# Mutational analysis of a nanobody on a helical repeat surface

The nanobody covers a mostly helical face of its target, where a greasy patch is bordered by acidic and basic side chains. The target is the tetratricopeptide repeat protein 21A/21B C-terminal ARM domain-containing protein from Strongyloidea, and the sequence used may be a single domain of it. Both the structures and the effects on binding described here were computed by a structure prediction model, which scored each interface; nothing was measured. Whether any of these nanobodies really binds is unknown.

Target sequence: MGVKDLTIFQSSIKAFEFLGYLREREQKFNDAAANYDDAWKLSRMRNPSIGYKLAYNLLKCKRLFDCIEVCHHVLKLYPTYPKIKKEIMDKARLSIRS

Starting nanobody sequence: QVQLVESGGGLVQAGGSLRLSCAASGITLSQAPTAWYRQDPGKQRALVARIISDSLFRYDDSVKGRFTISRDNAKNTVHLQMNSLKPEDTAVYYCNAFSLENLIEYWGQGTQVTVSS

Computed backbone of the complex, before any changes:
């Protein structure tokens, strides 16, 4: 991968993260999740900030099992990542039980 | 100024094929996230297919195996090959591109696809 290719790759991650943000502001949570998921996969599922944003939007559009799966993946790599358990995963678990 | 112009829509019988094209000017599609969306009456636009990278693509589950997104960098166009069309594929299809230079999202005007049974 050349220098231009790496720059385009990093810019693509930022682009999908930004598009996710725009869709989130528009309350289009399913499309926001799709954009964050593209950024998440391009970052090899190793960027916990993107994982958090993905999980949040999955929660908001009621894709609860997918939300929990993302939360587990983040916590597997970053066991103490702030807020994701309390603000995302626990809420998704409660929504499944209700 | 950026312009996206869709073409290739129309009326086709179920089981048929269409090839949508999106010609871009003012933006280089090989350097911009590029996608096709669809819109049903009264609903929000939904992602159909996206080029994530040269080797990574996203398709809505309902179109996997039937639709293929591709880009022709020499002509600065993106295409959606739509095979095995179903009446449920009837919608307005939009080309979408995002400029990293100015952080603006661009949409074409849309092209109608109608699939009759």
């Amino acid at each position: 991968m050349g220098v231009k290719d790496l720059t385009i790759f990093q810019s693509s991650i930022k682009a999908f993260e930004f598009l996710g943000y725009l869709r989130e502001r528009e309350q289009k949570f399913n499309d926001a999740a799709a954009n964050y998921d593209d950024a998440w996969k391009l970052s090899r599922m190793r960027n916990p900030s993107i994982g958090y944003k993905l999980a949040y939007n999955l929660l908001k559009c009621k894709r609860l099992f997918d939300c929990i799966e993302v939360c587990h993946h983040v916590l597997k790599l970053y066991p103490t990542y702030p807020k994701i358990k309390k603000e995302i995963m626990d809420k998704a678990r409660l929504s499944i039980r209700s | 100024q950026v312009q996206l112009v869709e073409s290739g829509g129309g009326l086709v019988q179920a089981g048929g094929s269409l090839r949508l094209s999106c010609a871009a000017s003012g933006i280089t599609l090989s350097q911009a996230p590029t996608a096709w969306y669809r819109q049903d009456p009264g609903k929000q636009r939904a992602l159909v297919a996206r080029i994530i990278s040269d080797s990574l693509f996203r398709y809505d589950d309902s179109v996997k195996g039937r639709f293929t997104i591709s880009r022709d960098n020499a002509k600065n166009t993106v295409h959606l090959q739509m095979n095995s069309l179903k009446p449920e594929d009837t919608a307005v299809y939009y080309c979408n591109a995002f400029s990293l230079e100015n952080l603006i999202e661009y949409w074409g005007q849309g092209t109608q696809v109608t699939v009759s049974s």

Residues are numbered sequentially along each chain, not by an antibody scheme. In the starting model, nanobody residues Pro33 (CDR1), Ile52 (CDR2) and Phe98 and Leu100 (CDR3) covered the greasy patch, which included target Ala15, Phe16, Phe18, Leu19 and Leu42. Around it, nanobody Arg50 and Arg58 (CDR2) formed salt bridges with target Asp38, and Arg58 also paired with target Asp37. Nanobody Glu105 (CDR3) formed a salt bridge with target Arg23, and framework Tyr37 hydrogen-bonded to target Arg23 and Asp31. Each mutant below was built on the current lead, which at the outset was the starting nanobody.

## 1. Glu105→Asp

The mutation Glu105→Asp, in CDR3, ranked far worse than the current lead, which was kept. Glu105 had formed a salt bridge with target Arg23. With aspartate, the model no longer placed the nanobody dependably. Aspartate carries the same negative charge on a shorter side chain, so the likely problem was reach.

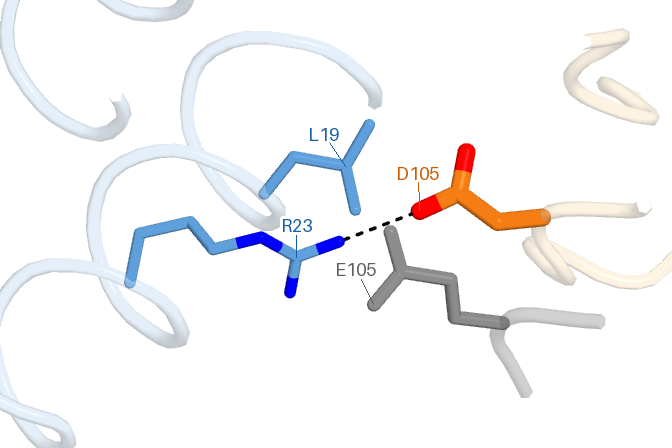
Close-up of Glu105→Asp with target Leu19 and Arg23; the old side chain is gray, the new one orange and the target's residues blue. In every panel, a dashed line is a polar contact in that particular model; the text follows the consensus of the predictions, so the two can differ.

## 2. Asn102→Ser

Replacing Asn102 with serine, also in CDR3, left the predicted ranking about the same, and the current lead stayed in place. Asn102 had no steady contact with the target, and neither did Ser102. Exchanging one small polar side chain for another away from the contact surface would be expected to matter little.

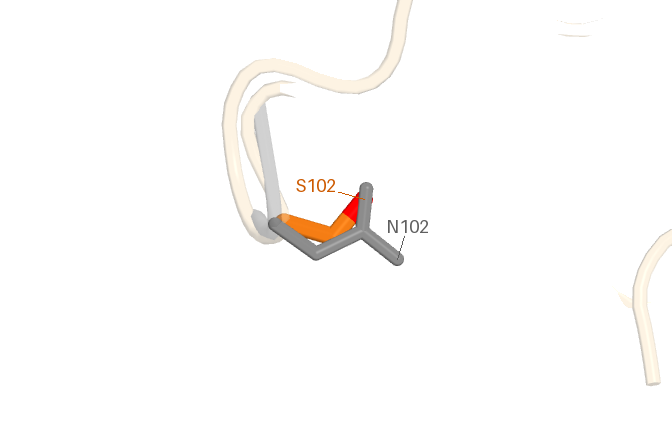
Close-up of Asn102→Ser; no target residue is close enough to be drawn.

## 3. Ser53→Ile

The CDR2 mutation Ser53→Ile ranked better, and the mutant became the current lead. Ser53 had only brushed target Leu42, whereas Ile53 rested firmly against it. A probable reason is that a larger, greasy side chain suits a leucine better than a small polar one does.

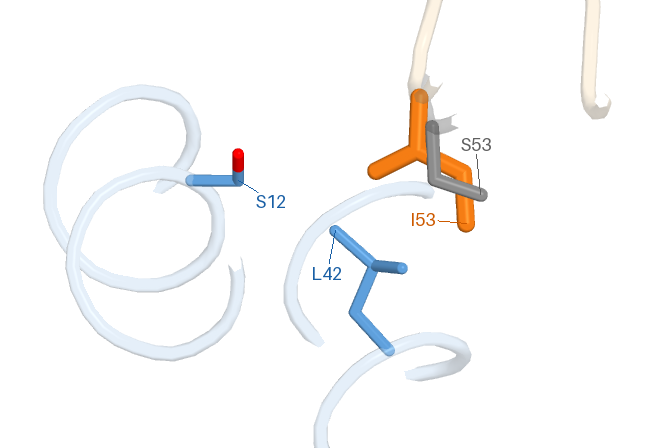
Close-up of Ser53→Ile with target Ser12 and Leu42.

## 4. Asn102→Ser

Asn102→Ser was tested again, now on the lead carrying Ile53. By the score it was again neither clearly superior nor clearly inferior, so the current lead did not change. Residue 102 had no lasting contact with the target before or after the mutation. The new side chain at position 53 had not made this part of CDR3 any more sensitive.

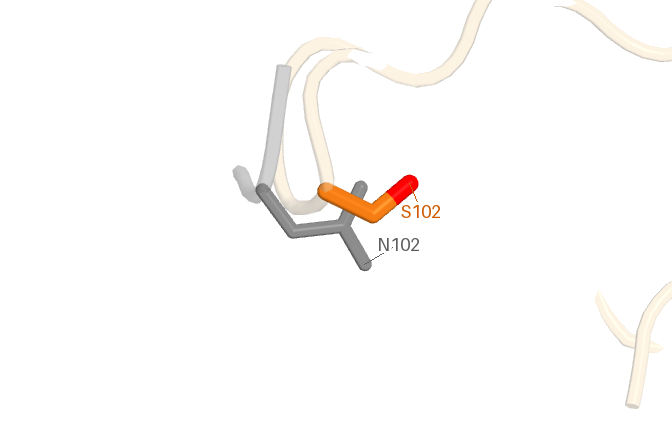
Close-up of Asn102→Ser in the lead carrying Ile53; no target residue is close enough to be drawn.

## 5. Phe98→Asn

With Phe98→Asn in CDR3, the mutant was far less likely to bind, by the model, and was not carried forward. Phe98 had lain against target Ala15, Phe18 and Leu19. Asn98 left the complex without a trustworthy modelled arrangement. Asparagine is polar and has no aromatic ring, which probably suits this greasy pocket poorly.

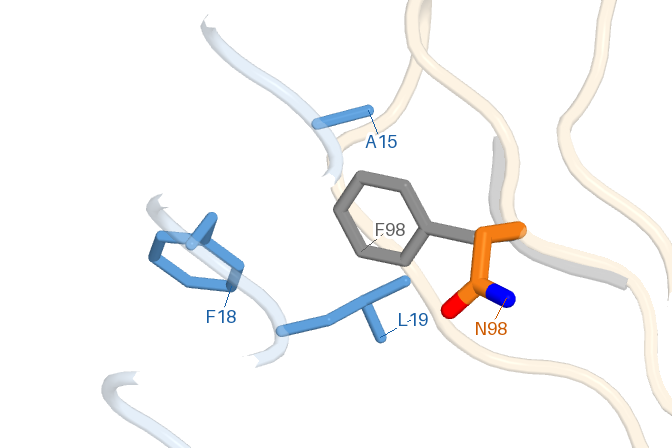
Close-up of Phe98→Asn, with the mutant laid onto the earlier lead's pose, and target Ala15, Phe18 and Leu19.

## 6. Ser55→Gly

Ser55→Gly, in CDR2, was superior by the score and became the current lead, joining Ile53. Neither Ser55 nor Gly55 held a steady contact with the target. The modelled gains lay elsewhere on the nanobody: Gln44 against target Lys28, Leu100 against Lys14 and Leu103 against Phe18. How a change at position 55 would bring these about is not evident from the contacts, so the cause remains open.

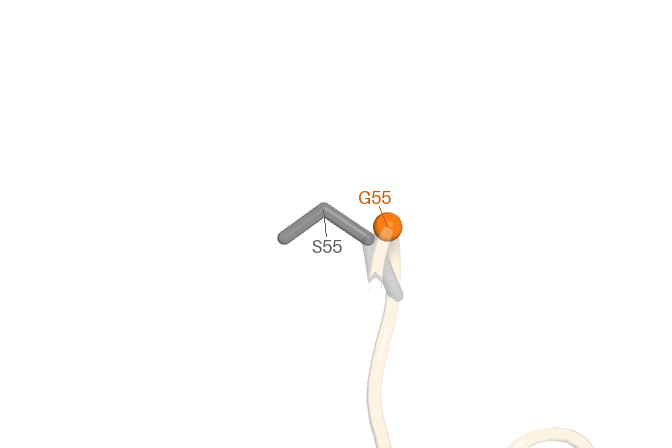
Close-up of Ser55→Gly; no target residue is close enough to be drawn.

## 7. Arg50→Lys, Ile52→Leu and Phe98→Gly

This mutant combined Arg50→Lys and Ile52→Leu in CDR2 with Phe98→Gly in CDR3. It ranked far worse, and the current lead was retained. Arg50 had touched target Phe16, hydrogen-bonded to Asn35 and paired with Asp38. Ile52 had sat against Phe16, Asp38 and Leu42, and Phe98 against Ala15, Phe18 and Leu19. None of these contacts could be relied on in the mutant's model. Glycine removes the whole side chain at position 98, which probably hurt, but the three mutations cannot be separated here.

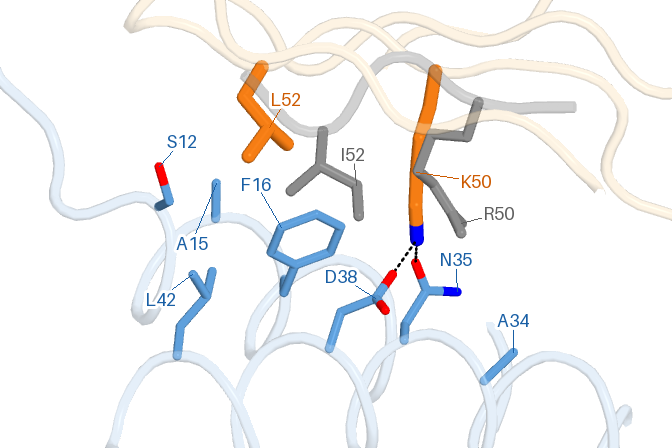
Close-up of Arg50→Lys and Ile52→Leu with target Ser12, Ala15, Phe16, Ala34, Asn35, Asp38 and Leu42.

## 8. Ile52→Lys

Ile52→Lys alone was much inferior by the score, and the lead stood. Lys52 still touched target Phe16 and Asp38 and even gained a salt bridge with Asp38, but contact with Leu42 was gone. Elsewhere, nanobody Pro33 lost target Ala15, Ile53 lost Phe9 and Leu100 lost Lys14. The new salt bridge apparently did not repay the cost of putting a charged group where a greasy one had been.

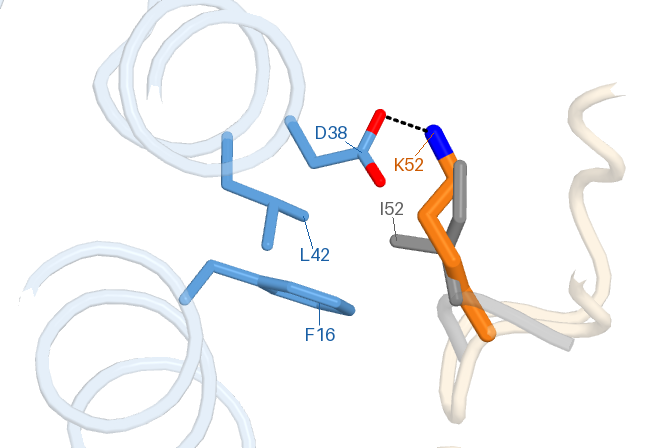
Close-up of Ile52→Lys with target Phe16, Asp38 and Leu42.

## 9. Leu100→Pro

Changing Leu100 to proline in CDR3 made almost no difference to the predicted ranking, and the current lead was kept. Leu100 had rested on target Ser11 and Lys14, while Pro100 held no steady contact. The loss of those contacts without a penalty suggests that they had contributed little.

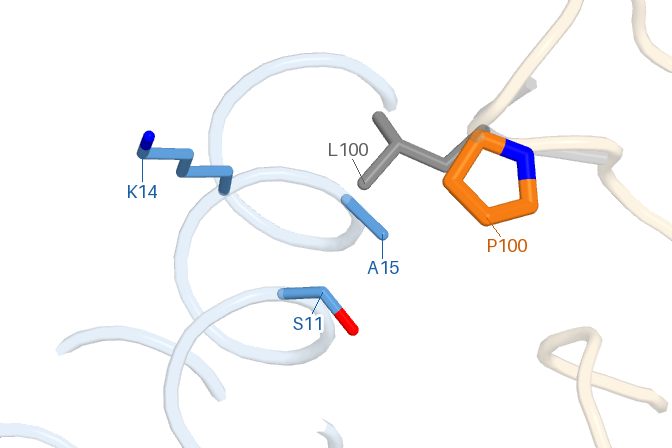
Close-up of Leu100→Pro with target Ser11, Lys14 and Ala15.

## 10. Phe98→Arg

The Phe98→Arg mutant was far less likely to bind, by the model, so the lead did not change. Phe98 had again covered target Ala15, Phe18 and Leu19, and with Arg98 the prediction gave no dependable complex. Arginine is long enough to span much of the patch, but its charge is probably unwelcome among these greasy residues.

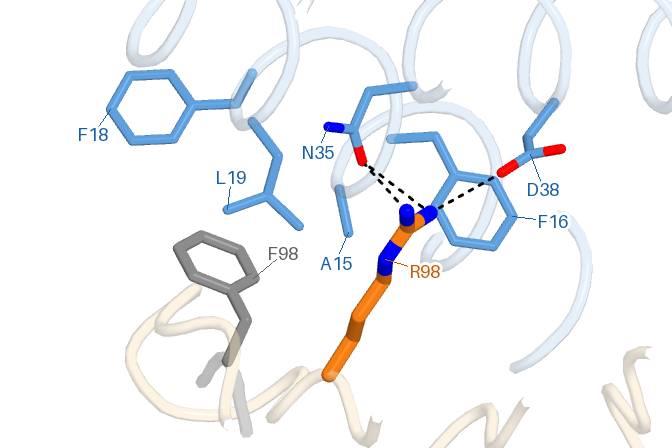
Close-up of Phe98→Arg with target Ala15, Phe16, Phe18, Leu19, Asn35 and Asp38.

## 11. Pro33→Ile, Ile53→Leu and Phe98→Tyr

Pro33→Ile (CDR1), Ile53→Leu (CDR2) and Phe98→Tyr (CDR3) were introduced together. The mutant ranked better and became the current lead, with Gly55 retained. Ile33 kept the contact with target Phe16 but not the one with Ala15. Leu53 still met Phe9 and Leu42, and Tyr98 still covered Ala15, Phe18 and Leu19.

Other contacts moved in both directions. Nanobody Arg58 gained contact with target Asp37 but also came close to the like-charged Lys41, while Tyr37 lost its hydrogen bond to Arg23. Leu100 and Leu103 lost Lys14 and Phe18, respectively. The three new side chains largely preserved the greasy contacts, but the improvement cannot be assigned to any one of them.

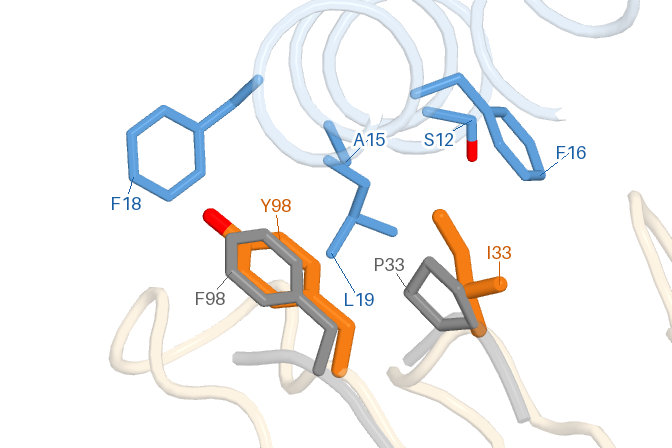
Close-up of Phe98→Tyr and Pro33→Ile with target Ser12, Ala15, Phe16, Phe18 and Leu19.

## 12. Arg50→Thr, Ile52→Tyr and Glu105→Gln

Arg50→Thr and Ile52→Tyr in CDR2 were combined with Glu105→Gln in CDR3. This mutant ranked far worse and was set aside. The lead's Arg50 had paired with target Asp38, its Ile52 had bridged Phe16 and Leu42, and its Glu105 had paired with Arg23. No reliable placement remained after the changes. Threonine and glutamine are both uncharged, so neither could maintain its salt bridge, though the share of each mutation is unknown.

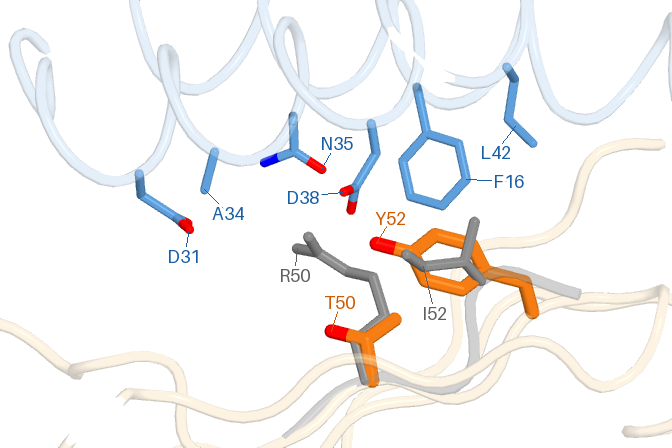
Close-up of Ile52→Tyr and Arg50→Thr, with the mutant laid onto the earlier lead's pose, and target Phe16, Asp31, Ala34, Asn35, Asp38 and Leu42.

## 13. Ile52→Phe

On its own, Ile52→Phe was far inferior by the score, leaving the current lead in place. Ile52 had fitted against target Phe16, Asp38 and Leu42, and Phe52 gave no dependable pose. Phenylalanine is just as greasy, so the likelier fault was its size: the space beside Phe16 and Leu42 may not admit a bulky ring.

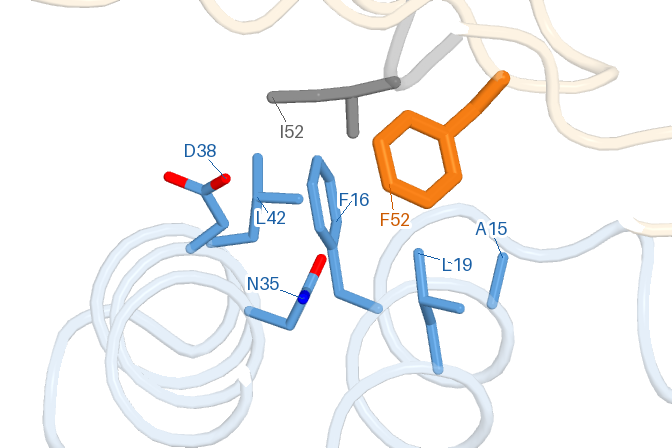
Close-up of Ile52→Phe with target Ala15, Phe16, Leu19, Asn35, Asp38 and Leu42.

## 14. Tyr98→Val

Tyr98→Val ranked worse, though not drastically so, and the lead was unchanged. Tyr98 had covered target Ala15, Phe18 and Leu19; Val98 kept only Leu19. Nearby nanobody residues partly filled in, with Ile33 reaching Ala15 and Leu103 reaching Ala15 and Phe18, but Tyr37 lost its hydrogen bond to Asp31. Valine is greasy but small and not aromatic, so it probably covered too little of the patch.

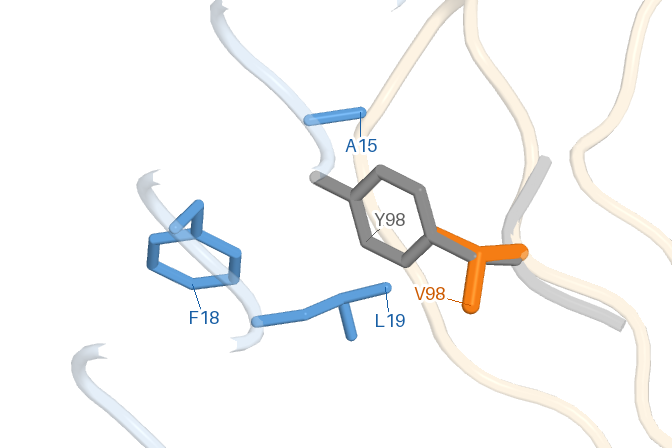
Close-up of Tyr98→Val with target Ala15, Phe18 and Leu19.

## 15. Leu100→Arg

Leu100→Arg was less likely to bind, by the model, and the lead was kept. Yet Arg100 retained the contact with target Ser11 and added a hydrogen bond to Ser12, while nanobody Tyr37 regained one to Arg23. On contacts alone the mutant looked no poorer, so they do not explain its lower ranking.

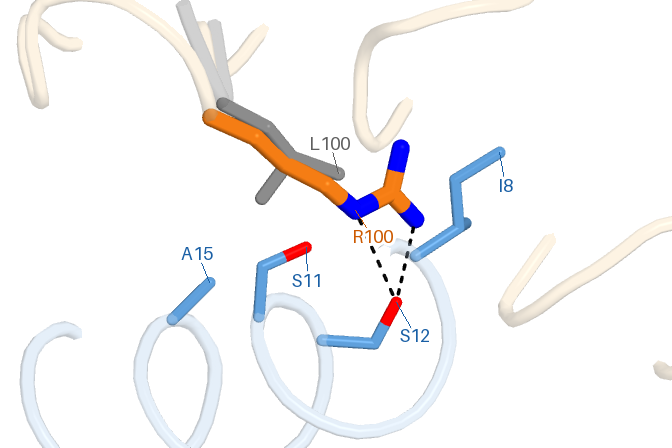
Close-up of Leu100→Arg with target Ile8, Ser11, Ser12 and Ala15.

## 16. Ile33→Leu, Ile52→Lys and Leu100→Arg

Ile33→Leu, Ile52→Lys and Leu100→Arg were made together, in CDR1, CDR2 and CDR3. The mutant ranked far worse and did not replace the lead. Ile33 had touched target Phe16, Ile52 had touched Phe16, Asp38 and Leu42, and Leu100 had touched Ser11; the new model supported none of these with confidence. Lys52 had been strongly unfavorable alone in an earlier lead, and Arg100 had been unfavorable alone in this one. The effect of Leu33 stays hidden.

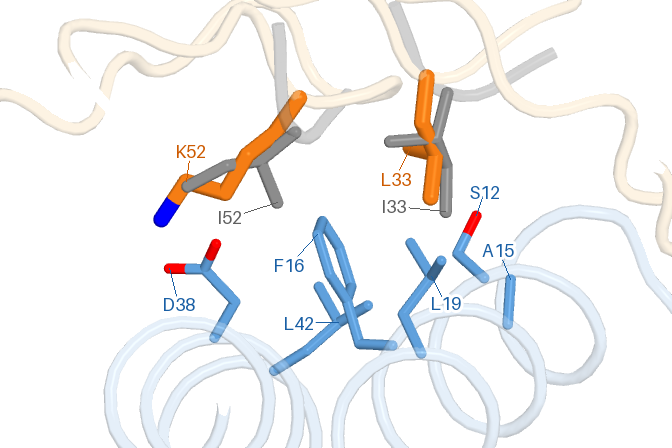
Close-up of Ile52→Lys and Ile33→Leu with target Ser12, Ala15, Phe16, Leu19, Asp38 and Leu42.

## 17. Ile52→Met, Leu53→Ala and Tyr98→Pro

This mutant joined Ile52→Met and Leu53→Ala in CDR2 to Tyr98→Pro in CDR3. It was far inferior by the score, and the lead held. Met52 kept target Phe16 but lost Asp38 and Leu42. Ala53 gave up Phe9 and Leu42 for faint contact with Ile8 and Ser12, and Pro98 lost Ala15.

Nanobody Leu100 gained contact with target Lys14, Ala15 and Phe18, but Tyr37 let go of Asp31 and Arg58 no longer rested on Asp37. Alanine and proline are smaller than the residues they replaced, which probably thinned the greasy contact, although the damage cannot be divided among the three.

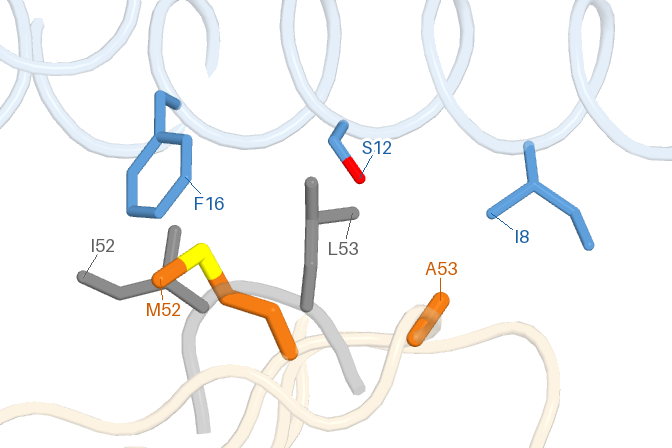
Close-up of Ile52→Met and Leu53→Ala, with the old nanobody laid onto the new pose, and target Ile8, Ser12 and Phe16.

## 18. Glu105→Asp

Glu105→Asp was repeated on the improved lead and again ranked far worse, so nothing was carried forward. Glu105 had kept its salt bridge with target Arg23 through every change of lead, and Asp105 once more left no trustworthy pose. The altered surroundings did not compensate for what was probably the same shortfall in length.

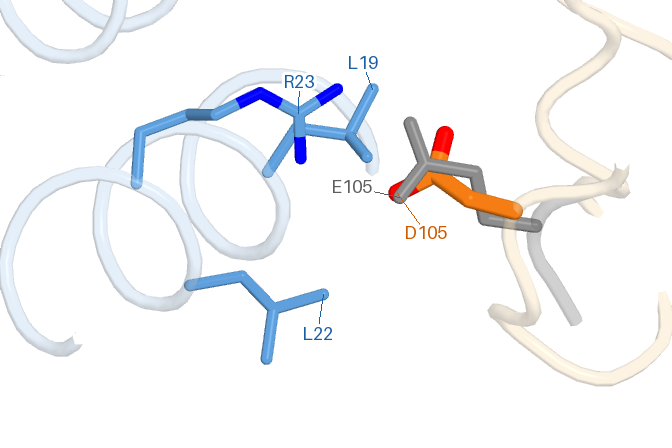
Close-up of Glu105→Asp, with the mutant laid onto the earlier lead's pose, and target Leu19, Leu22 and Arg23.

## 19. Gln31→His, Ile33→Thr and Leu56→Val

Gln31→His and Ile33→Thr in CDR1 were combined with Leu56→Val in CDR2. The mutant ranked about level with the current lead, which was therefore kept. His31 grazed target Lys4 and Ile8 just as Gln31 had, and Thr33 still met Phe16. Val56 lost a slight touch on Leu42, while nanobody Glu105 gained contact with Leu19. The main contacts survived, which fits the unchanged ranking, though small opposing effects could be concealed.

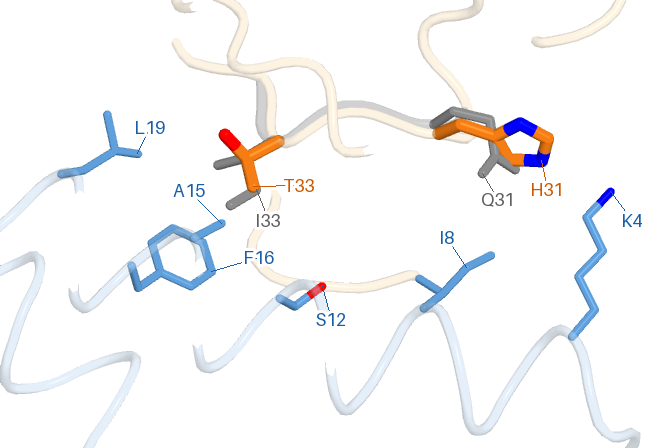
Close-up of Ile33→Thr and Gln31→His with target Lys4, Ile8, Ser12, Ala15, Phe16 and Leu19.

## The best-ranked nanobody

The best design overall was the lead established by the Pro33→Ile, Ile53→Leu and Phe98→Tyr mutant. Relative to the starting nanobody it carried Ile33, Leu53, Gly55 and Tyr98. It ranked far better than the start, and its interface was predicted with confidence.

Best nanobody sequence: QVQLVESGGGLVQAGGSLRLSCAASGITLSQAITAWYRQDPGKQRALVARIILDGLFRYDDSVKGRFTISRDNAKNTVHLQMNSLKPEDTAVYYCNAYSLENLIEYWGQGTQVTVSS

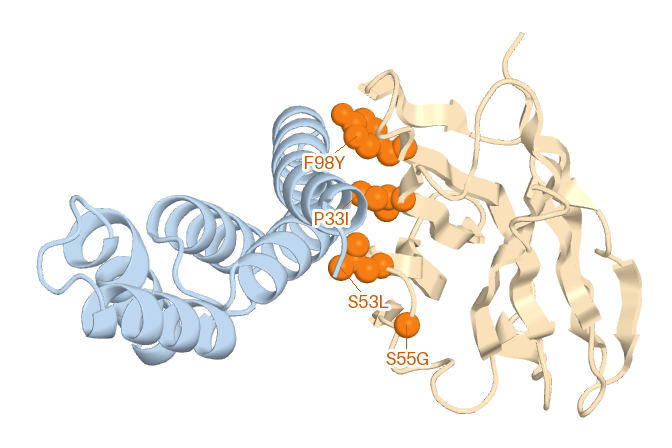
The whole final complex, with the target pale blue, the nanobody pale orange and the side chains that differ from the start shown as orange spheres.

## What this target wants from a binder

The predictions favored a greasy center held in place by charged pairs at its edges. Position 52 called for isoleucine: lysine and phenylalanine each failed badly alone, and leucine, tyrosine and methionine appeared only in combinations that failed. Position 98 favored a large aromatic side chain over target Ala15, Phe18 and Leu19. Asparagine and arginine were strongly unfavorable there, and valine less so. Tyrosine was accepted in place of phenylalanine, but its own benefit was never isolated.

At position 53, a greasy residue facing target Leu42 was preferred to serine; whether leucine surpassed isoleucine is unresolved. Glu105, opposite target Arg23, needed both its charge and, apparently, its length, since aspartate failed twice. Arg50, facing target Asn35 and Asp38, looked important, but it was changed only alongside other residues. Arg58 and Tyr37 made polar contacts with the target's acidic residues and were never tested.

Other positions were more forgiving. Serine at 102 was neutral, as was proline at 100, where arginine was unfavorable. Position 33 appeared to tolerate threonine, within a combination. Glycine at 55 helped for reasons the contacts did not reveal. For this surface, the predictions favor keeping the salt bridges at full length, filling the center with well-sized greasy or aromatic groups, and avoiding charged, small polar or undersized side chains there.